# Fitting a minibinder to a peptidase S24-like protein

The surface this binder covers is formed by a helix of the target and the strands and loops beside it, where nonpolar side chains lie among charged ones. The target is a peptidase S24-like protein from Clostridia, possibly one domain of it. The binder has 64 residues and three helices, and its second and third helices face the target.

Target sequence: MRKEWTILDNNLYRNNKVFKGEKIVPIMKEILDKGGECKLVVTGNSMFPTLKNKESSVILTSLNKRKVKKGEIVFIQRDSGEYILHRVYKIIDNNKFIMNGDAQEWVEVVRFDQVIGVVKTILHNNNDDKDKEIYCDDSIYKLKILLWMKCRKFRRNIFKGYSLLKKIANLN

Starting binder: MEEPLSEEEFEERLKRIKERFREIAKKRGIEAFFEYLLSLGDEPYTEEQMDRISDVALEVLKEQ

A model of the two together, with the target as the first chain:
Amino acid sequence: MRKEWTILDNNLYRNNKVFKGEKIVPIMKEILDKGGECKLVVTGNSMFPTLKNKESSVILTSLNKRKVKKGEIVFIQRDSGEYILHRVYKIIDNNKFIMNGDAQEWVEVVRFDQVIGVVKTILHNNNDDKDKEIYCDDSIYKLKILLWMKCRKFRRNIFKGYSLLKKIANLN
Amino acid sequence: MEEPLSEEEFEERLKRIKERFREIAKKRGIEAFFEYLLSLGDEPYTEEQMDRISDVALEVLKEQ
Repeated sequence: MRKEWTILDNNLYRNNKVFKGEKIVPIMKEILDKGGECKLVVTGNSMFPTLKNKESSVILTSLNKRKVKKGEIVFIQRDSGEYILHRVYKIIDNNKFIMNGDAQEWVEVVRFDQVIGVVKTILHNNNDDKDKEIYCDDSIYKLKILLWMKCRKFRRNIFKGYSLLKKIANLN
Repeated sequence: MEEPLSEEEFEERLKRIKERFREIAKKRGIEAFFEYLLSLGDEPYTEEQMDRISDVALEVLKEQ
């Protein structure tokens, strides 16, 4: 069984142990700069439904191998120090872009120099079976994401509908 | 491993961990390197010991 790590409150957690972000992120940057990849367990709900809290993992690659473009998911450090996985919503210029959490209607302007890595693969936990892999280059995935991005302002209504359907399914 | 290692025991363990980092980086690649680093978080190291392990990991990576 693969070992998994969770980023929570600027720290990486596993089994009551924590790697400090200030120690682990420079290591991740070095790995990515050398052409390696880093697997991280997703925490939080800001990228729901694309990434699910503690059920999804992401494989990060370097900005040299995968460009920061509209629709990509980036691992980024805010100026506050907080680490976040969010989607590139719109490129502004050579220095800045707009990011958005898939569960959020609001957007945030960030700089390219804040990006640590770009997501190439999404992994969904499947109990003891192999994780379900979604490649971010997959055409069907890309189409779904473009449609989801166009629906940004209606996400609350979409989630209300999802919640209602889930209640109906549980009653049946 | 329920109890933290003594300083002498940890120094010897750290030397072996550093050699292991180098071996993994060379033979298995740097993705396996990161997975190994994270697996050390399962062991009963103190926070200070984990910081020292992380520092060694970064040192080895910069050698590559």

Nothing here was tested in an assay; a model predicts every structure and every effect on binding. Each trial makes one or more swaps in the best design so far, and swap positions always refer to the binder.

## Trial 1: A to Y at position 57

Binder A57, in helix 3, only grazes target I27. Against the starting design, the predicted advantage lies heavily with alanine. The variant has no reliable bound pose, perhaps because a tyrosine ring cannot fit where a methyl group sat.

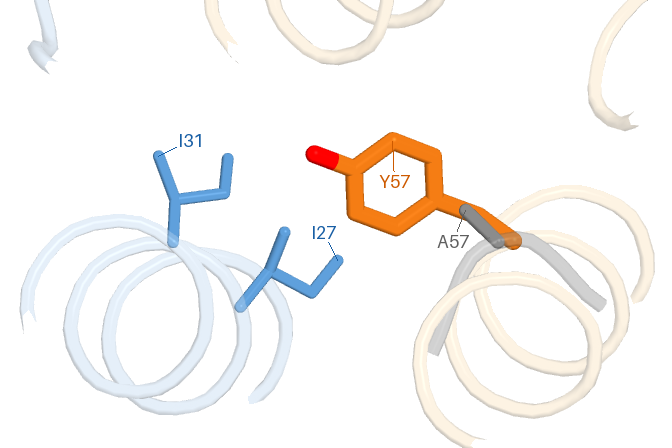
A to Y at position 57 near target I27 and I31, with the old side chain gray, the new one orange and target residues blue. Only one of the repeated predictions is pictured each time, with dashes for its possible hydrogen bonds; the discussion ignores those that don't recur across predictions.

## Trial 2: L to R at position 38

Binder L38, in helix 2, packs against target W5 and F19. With arginine, predicted recognition of the target is poorer. R38 leaves both rings for target E4, and binder F34 loses target M28. A charged side chain probably suits this aromatic patch badly.

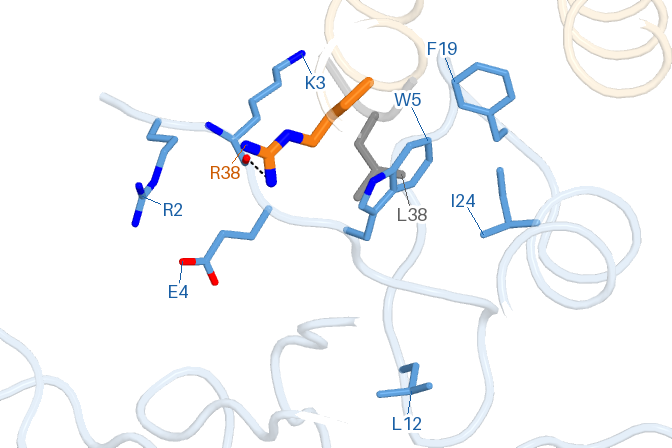
L to R at position 38, with target E4, W5 and F19.

## Trial 3: L to R at position 58, L to W at position 61

Both leucines are in helix 3, L58 resting on target P26 and I27, and L61 on target I27, E30 and I31. The variant is expected to fall far short of the best design so far. It finds no dependable pose. Either added charge or added bulk could disrupt packing against the target helix.

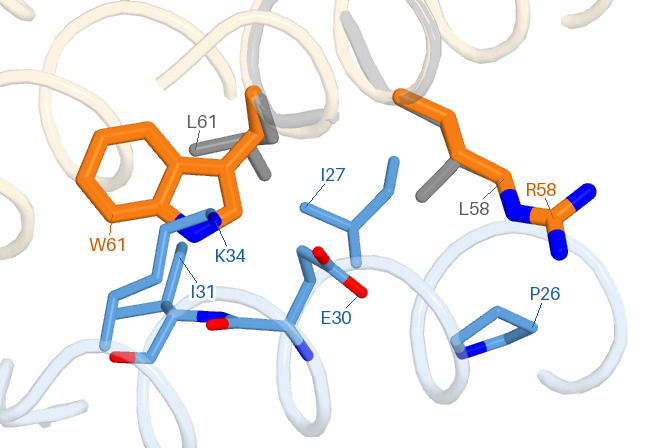
L to R at position 58 and L to W at position 61, overlaid on the earlier pose beside target P26, I27, E30 and I31.

## Trial 4: I to M at position 30

Binder I30, in helix 2, touches target I31, K34 and G36. Predicted affinity improves with methionine, and the swap is kept. M30 retains target I31 and K34 but leaves G36. Binder E31 also loses a hydrogen bond to the target E37 backbone, and binder D42 its salt bridge to target K3. The contacts do not explain the gain, though a flexible, unbranched chain may settle more easily here.

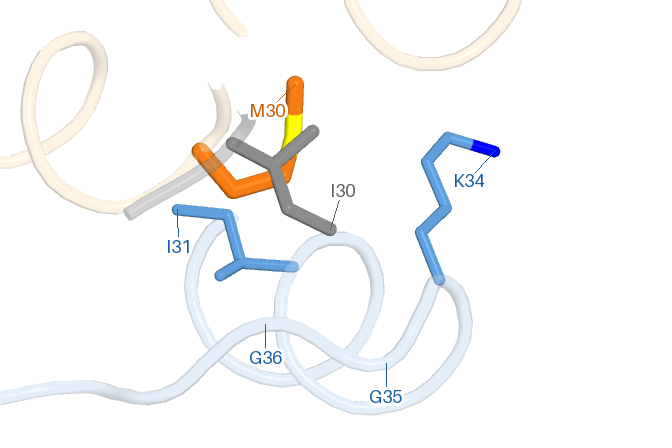
I to M at position 30, with target I31, K34 and G36.

## Trial 5: F to Y at position 21, E to Q at position 35

Neither binder F21, in helix 1, nor E35, in helix 2, touches the target steadily. The predicted comparison is a tie, and the swaps are not kept. The new residues make no lasting contact either, which probably explains why so little changes.

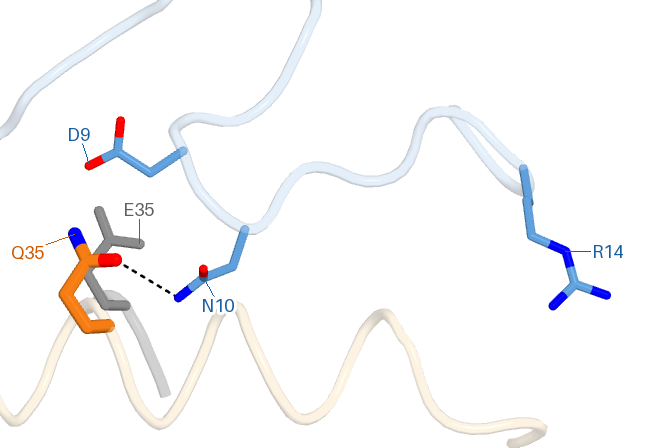
E to Q at position 35, with target D9, N10 and R14.

## Trial 6: A to I at position 25, E to Q at position 47

Binder A25, in helix 1, has no steady target contact, while E47, in helix 3, forms a salt bridge with target K20. Modelled recognition is better, and both swaps carry forward.

Q47 still lies against K20, without the charge pairing, and I25 stays off the target. Along helix 2, F33 gains target I31, F34 gains target I27, and L38 gains target I24. Isoleucine may adjust the binder's own core, but neither swap can be credited alone.

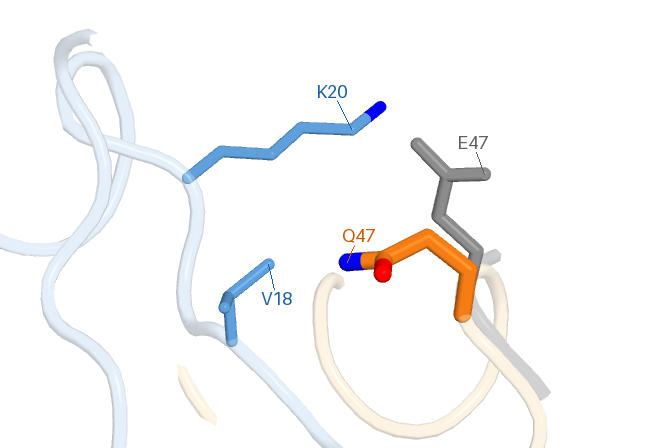
E to Q at position 47, with target V18 and K20.

## Trial 7: F to W at position 33, Y to Q at position 45, L to K at position 58

Binder F33 touches target I31, the loop residue Y45 makes a backbone hydrogen bond to target K17, and L58 covers target P26 and I27. This variant is expected to bind far less well than the best design so far.

W33 adds target I27, but Q45 only brushes K17 and K58 loses P26. Binder F34 and L38 also lose target L40 and F19, respectively. A positive charge at position 58 is again a suspect, though never tested alone.

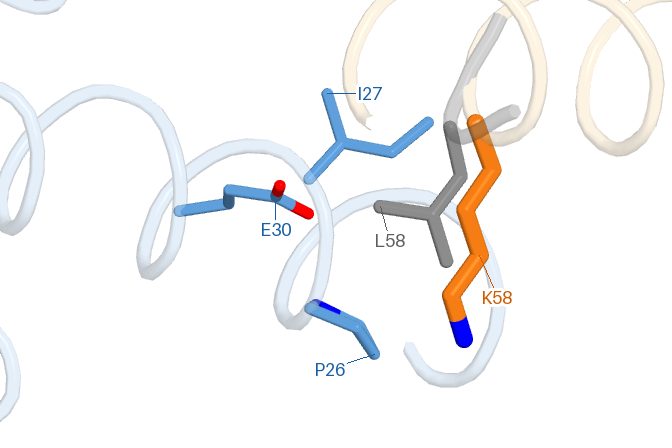
L to K at position 58, with target P26, I27 and E30.

## Trial 8: E to N at position 31, L to S at position 38, Y to W at position 45

Binder E31 sits against the like-charged target E37, L38 packs on target F19 and I24, and Y45 bonds to target K17. Predicted affinity declines. N31 gains a hydrogen bond to the E37 backbone, but S38 makes no steady contact and W45 scarcely reaches K17. Lost nonpolar packing plausibly outweighs the new bond.

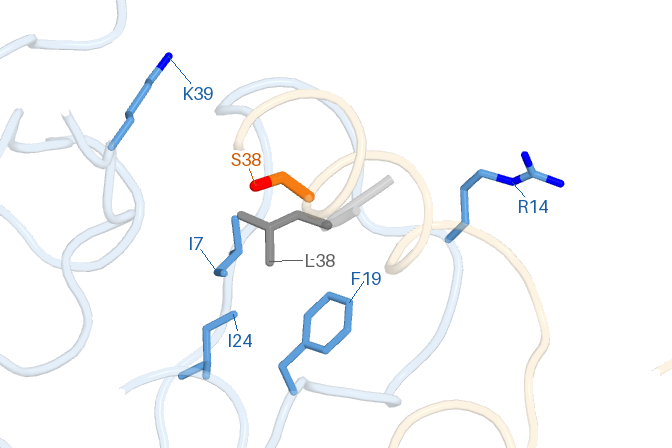
L to S at position 38, with target F19 and I24.

## Trial 9: E to Q at position 35

In the current design, binder E35 lightly touches target K39. Predicted binding is level with the best design so far, which stays unchanged. Q35 forms a hydrogen bond to the K39 backbone, while binder F34 loses target I27. The two effects may cancel.

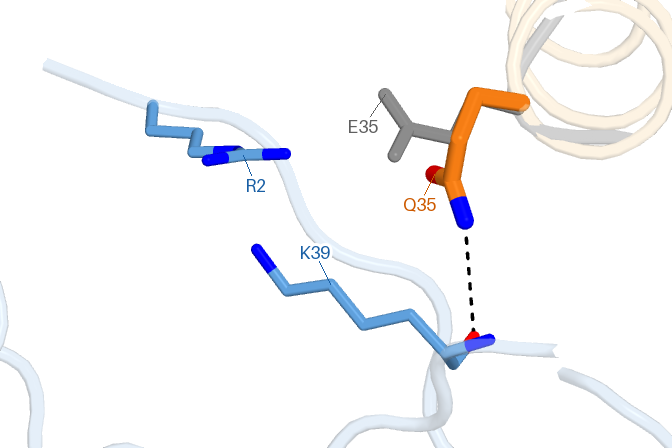
E to Q at position 35, with target R2 and K39.

## Trial 10: S to D at position 39, Q to I at position 47

Binder S39, in helix 2, grazes target R14, and Q47 lies against target K20. Computed recognition is much poorer. D39 forms salt bridges with target K3 and R14, yet I47 nearly leaves K20, binder F34 loses target L40, and binder S54 loses target K23. Exposed salt bridges often yield little because both partners must shed water, so they may not repay the lost packing.

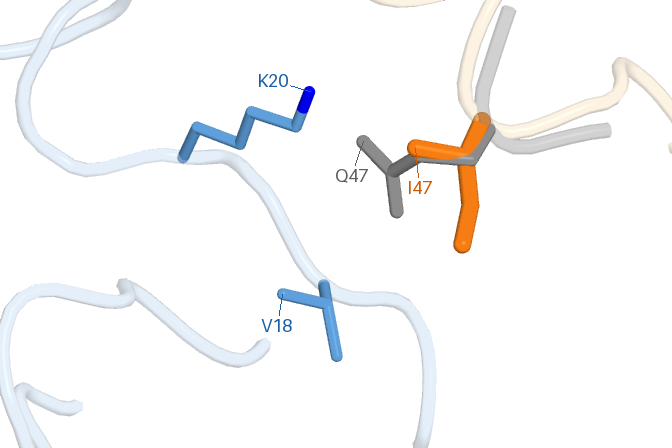
Q to I at position 47, with target V18 and K20.

## Trial 11: M to L at position 50, D to F at position 51, L to I at position 58

Along helix 3, M50 touches target F19, D51 pairs with target K20 and touches K23, and L58 covers target P26 and I27. The variant is expected to trail the best design so far by a wide margin. No trustworthy pose emerges, so the cause is unclear. An aromatic ring between lysines and altered branching on either side are all candidates.

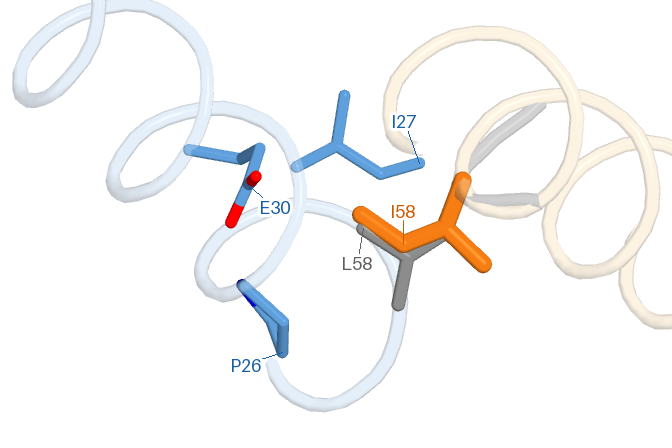
L to I at position 58, with target P26, I27 and E30.

## Trial 12: S to N at position 6

Binder S6 lies in the loop before helix 1, clear of the target. Predicted affinity is essentially unaltered, and serine stays. N6 also makes no steady contact, so this polar exchange probably leaves the interface alone.

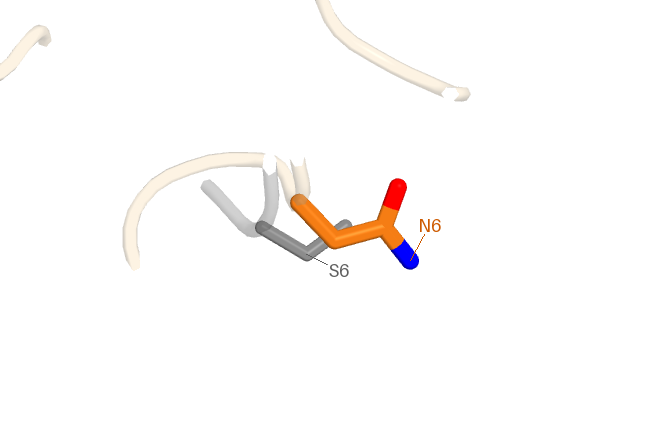
S to N at position 6, with no target residue close enough to draw.

## Trial 13: L to I at position 38, D to S at position 55, K to Y at position 62

Binder L38 packs on target F19 and I24. In helix 3, D55 forms a salt bridge with target K23, and K62 touches target E30. The predicted advantage goes strongly to the best design so far.

I38 and Y62 keep their partners, whereas S55 loses K23. The missing salt bridge is the visible suspect, although isoleucine's branching near the backbone could also strain helix 2.

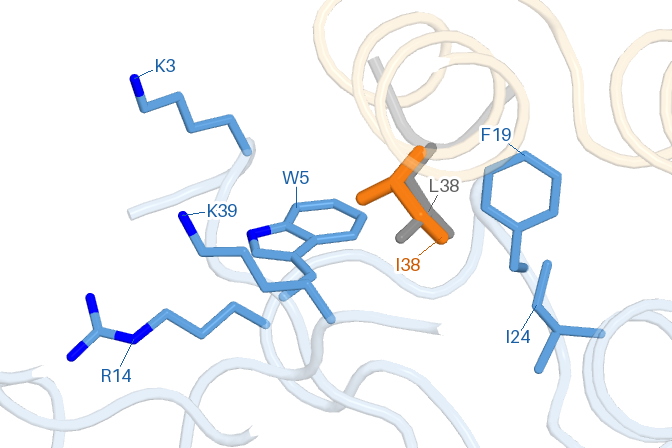
L to I at position 38, with target W5, F19 and I24.

## Trial 14: L to F at position 38

Binder L38 again starts against target F19 and I24. With phenylalanine, modelled recognition is poorer. F38 keeps F19 but trades I24 for target L40, and binder L37 loses I24 too. Together with the arginine result, this suggests that the site needs leucine's shape as well as its nonpolar character.

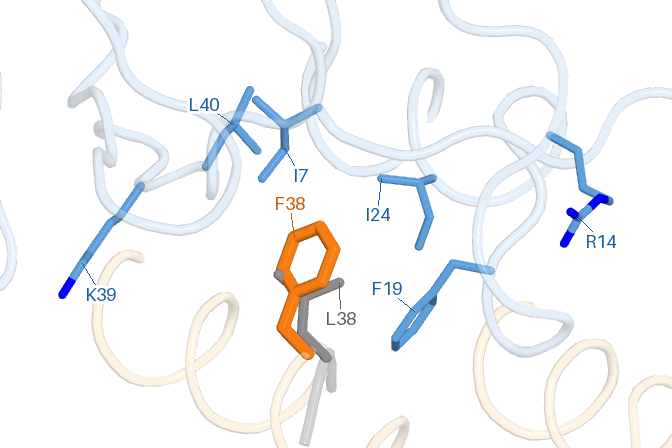
L to F at position 38, with target F19, I24 and L40.

## Trial 15: E to G at position 31, E to Q at position 35, S to Q at position 54

Binder E31 lies against acidic target E37, E35 grazes target K39, and S54, in helix 3, touches target K23. The variant is expected to surpass the best design so far, and all three swaps are kept.

G31 removes the like-charge pairing, Q35 bonds to the K39 backbone, and the longer Q54 spans target F19, K23 and I27. Helix 2 gives up some packing on target I24 and I27. Since the swap at 35 was neutral alone, reduced repulsion and the reach of Q54 are likelier explanations, but neither is isolated.

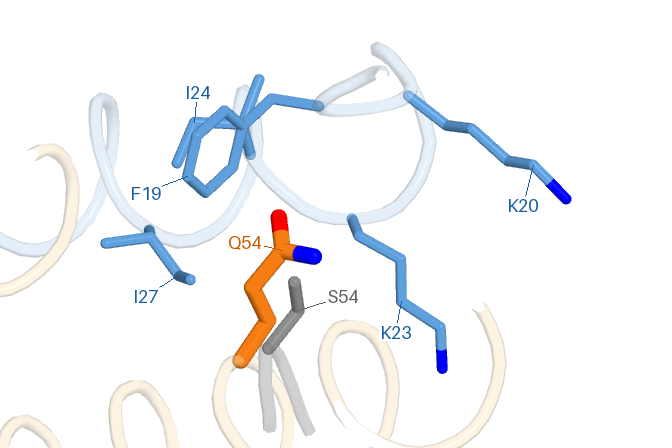
S to Q at position 54, with target F19, K23 and I27.

## Trial 16: E to A at position 12, R to E at position 52

Binder E12, in helix 1, and R52, in helix 3, have no steady target contacts. Predicted affinity is about the same, and neither swap is adopted. The replacements also stay off the target, so charge at these sites seems to matter little.

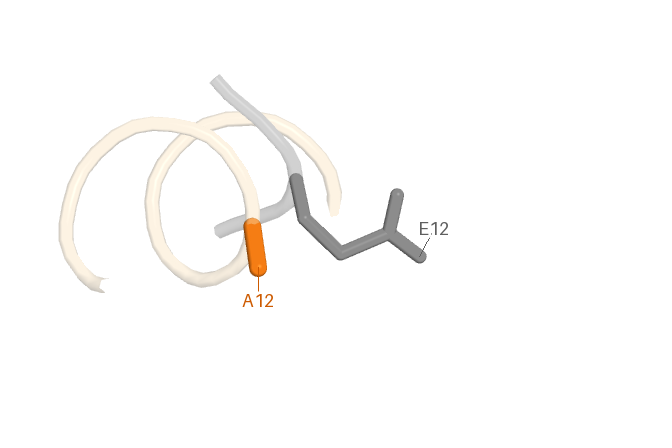
E to A at position 12, with no target residue within drawing range.

## Trial 17: G to A at position 31, F to D at position 34, Y to G at position 45

Binder G31 skims target E37, F34 nestles among target I24, M28, I31, C38 and L40, and Y45 bonds to target K17. The prediction favors the best design so far by a large margin.

D34 barely reaches target I31, A31 has no steady contact, and G45 only brushes K17, whose hydrogen bond passes to binder G41. Binder F33 and Q35 lose contacts too. Replacing a ring with a carboxylate in a nonpolar pocket is the likeliest cause, though the swaps are not separated.

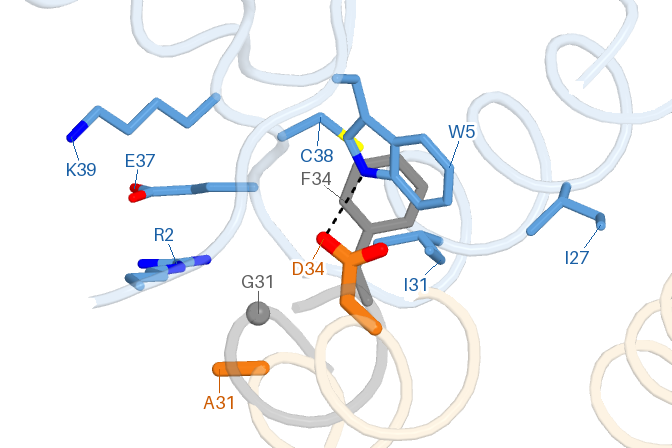
F to D at position 34 and G to A at position 31, with target I31, E37 and C38.

## Trial 18: S to N at position 6, E to P at position 7

Binder S6 and E7 sit at the start of helix 1, away from the target. Predicted recognition is intact but no better, so the swaps are dropped. Neither new residue engages the target, and proline is often tolerated in a helix's first turn.

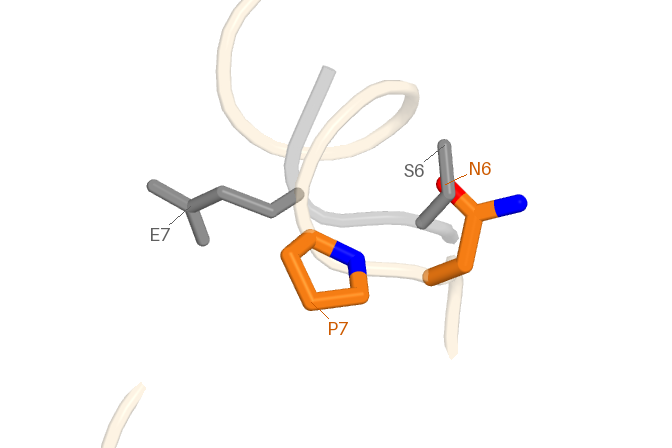
S to N at position 6 and E to P at position 7, with no target residue nearby.

## Trial 19: M to I at position 30, D to Q at position 42, Q to E at position 64

Binder M30 touches target I31 and K34. D42, in helix 2, forms a salt bridge with target R14 and a hydrogen bond with target N15, and the terminal Q64 rests on target K34. The variant is expected to fall short of the best design so far.

I30 and E64 keep the same partners, but Q42 abandons R14 and N15 for target N11, and binder Y45 loses its bond to target K17. Both these polar losses and the reversal of the swap from trial 4 may contribute.

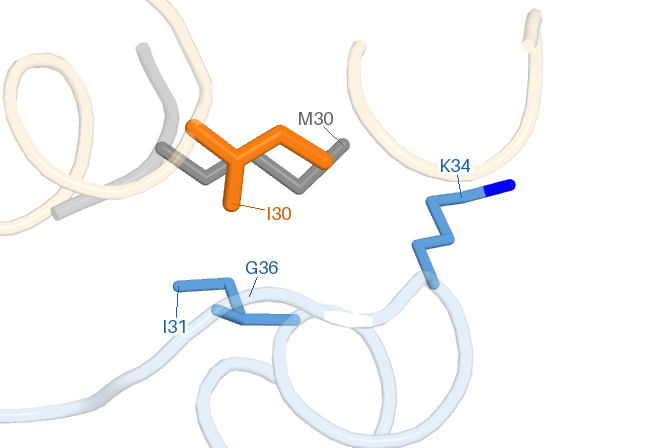
M to I at position 30, with target I31, K34 and G36.

## The resulting design

The best design overall comes from trial 15. It carries A to I at position 25, I to M at position 30, E to G at position 31, E to Q at positions 35 and 47, and S to Q at position 54. It is predicted to bind far better than the starting design, with a confidently modelled interface.

Final binder: MEEPLSEEEFEERLKRIKERFREIIKKRGMGAFFQYLLSLGDEPYTQEQMDRIQDVALEVLKEQ

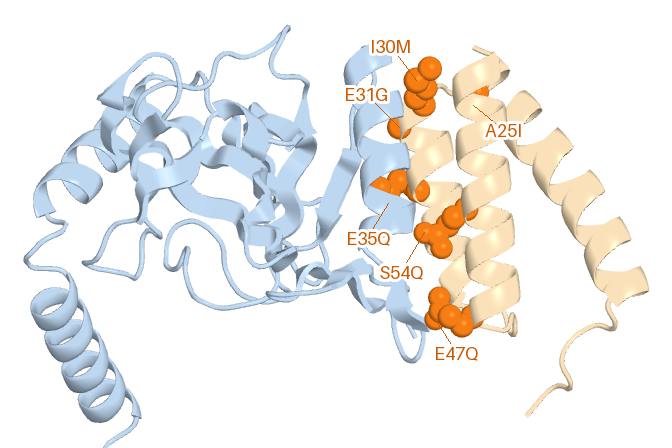
The whole final complex, with the target pale blue, the binder pale orange and side chains that differ from the start as orange spheres.

## What this target wants from a binder

The predictions favor a closely fitted nonpolar center. Binder F34 fills the pocket around target I24, M28 and L40, and L38 meets target W5 and F19. Binder L58 and L61 cover the target helix around I27, with M50 on target F19. Methionine is preferred to isoleucine at position 30, and leucine to arginine or phenylalanine at 38.

Around this center, the favored design keeps acidic D42 and D55 opposite target R14 and K23, and a backbone bond from Y45 to target K17. It places glutamine at 47 and 54 and no negative charge at 31, although these choices were tested only in combination.

The predictions argue against a bulky ring at 57 and, less directly, against charge at 34 or 58 and new salt bridges that come at the expense of packing. Positions 6, 7, 12 and 52 tolerate the swaps tried but offer no predicted gain.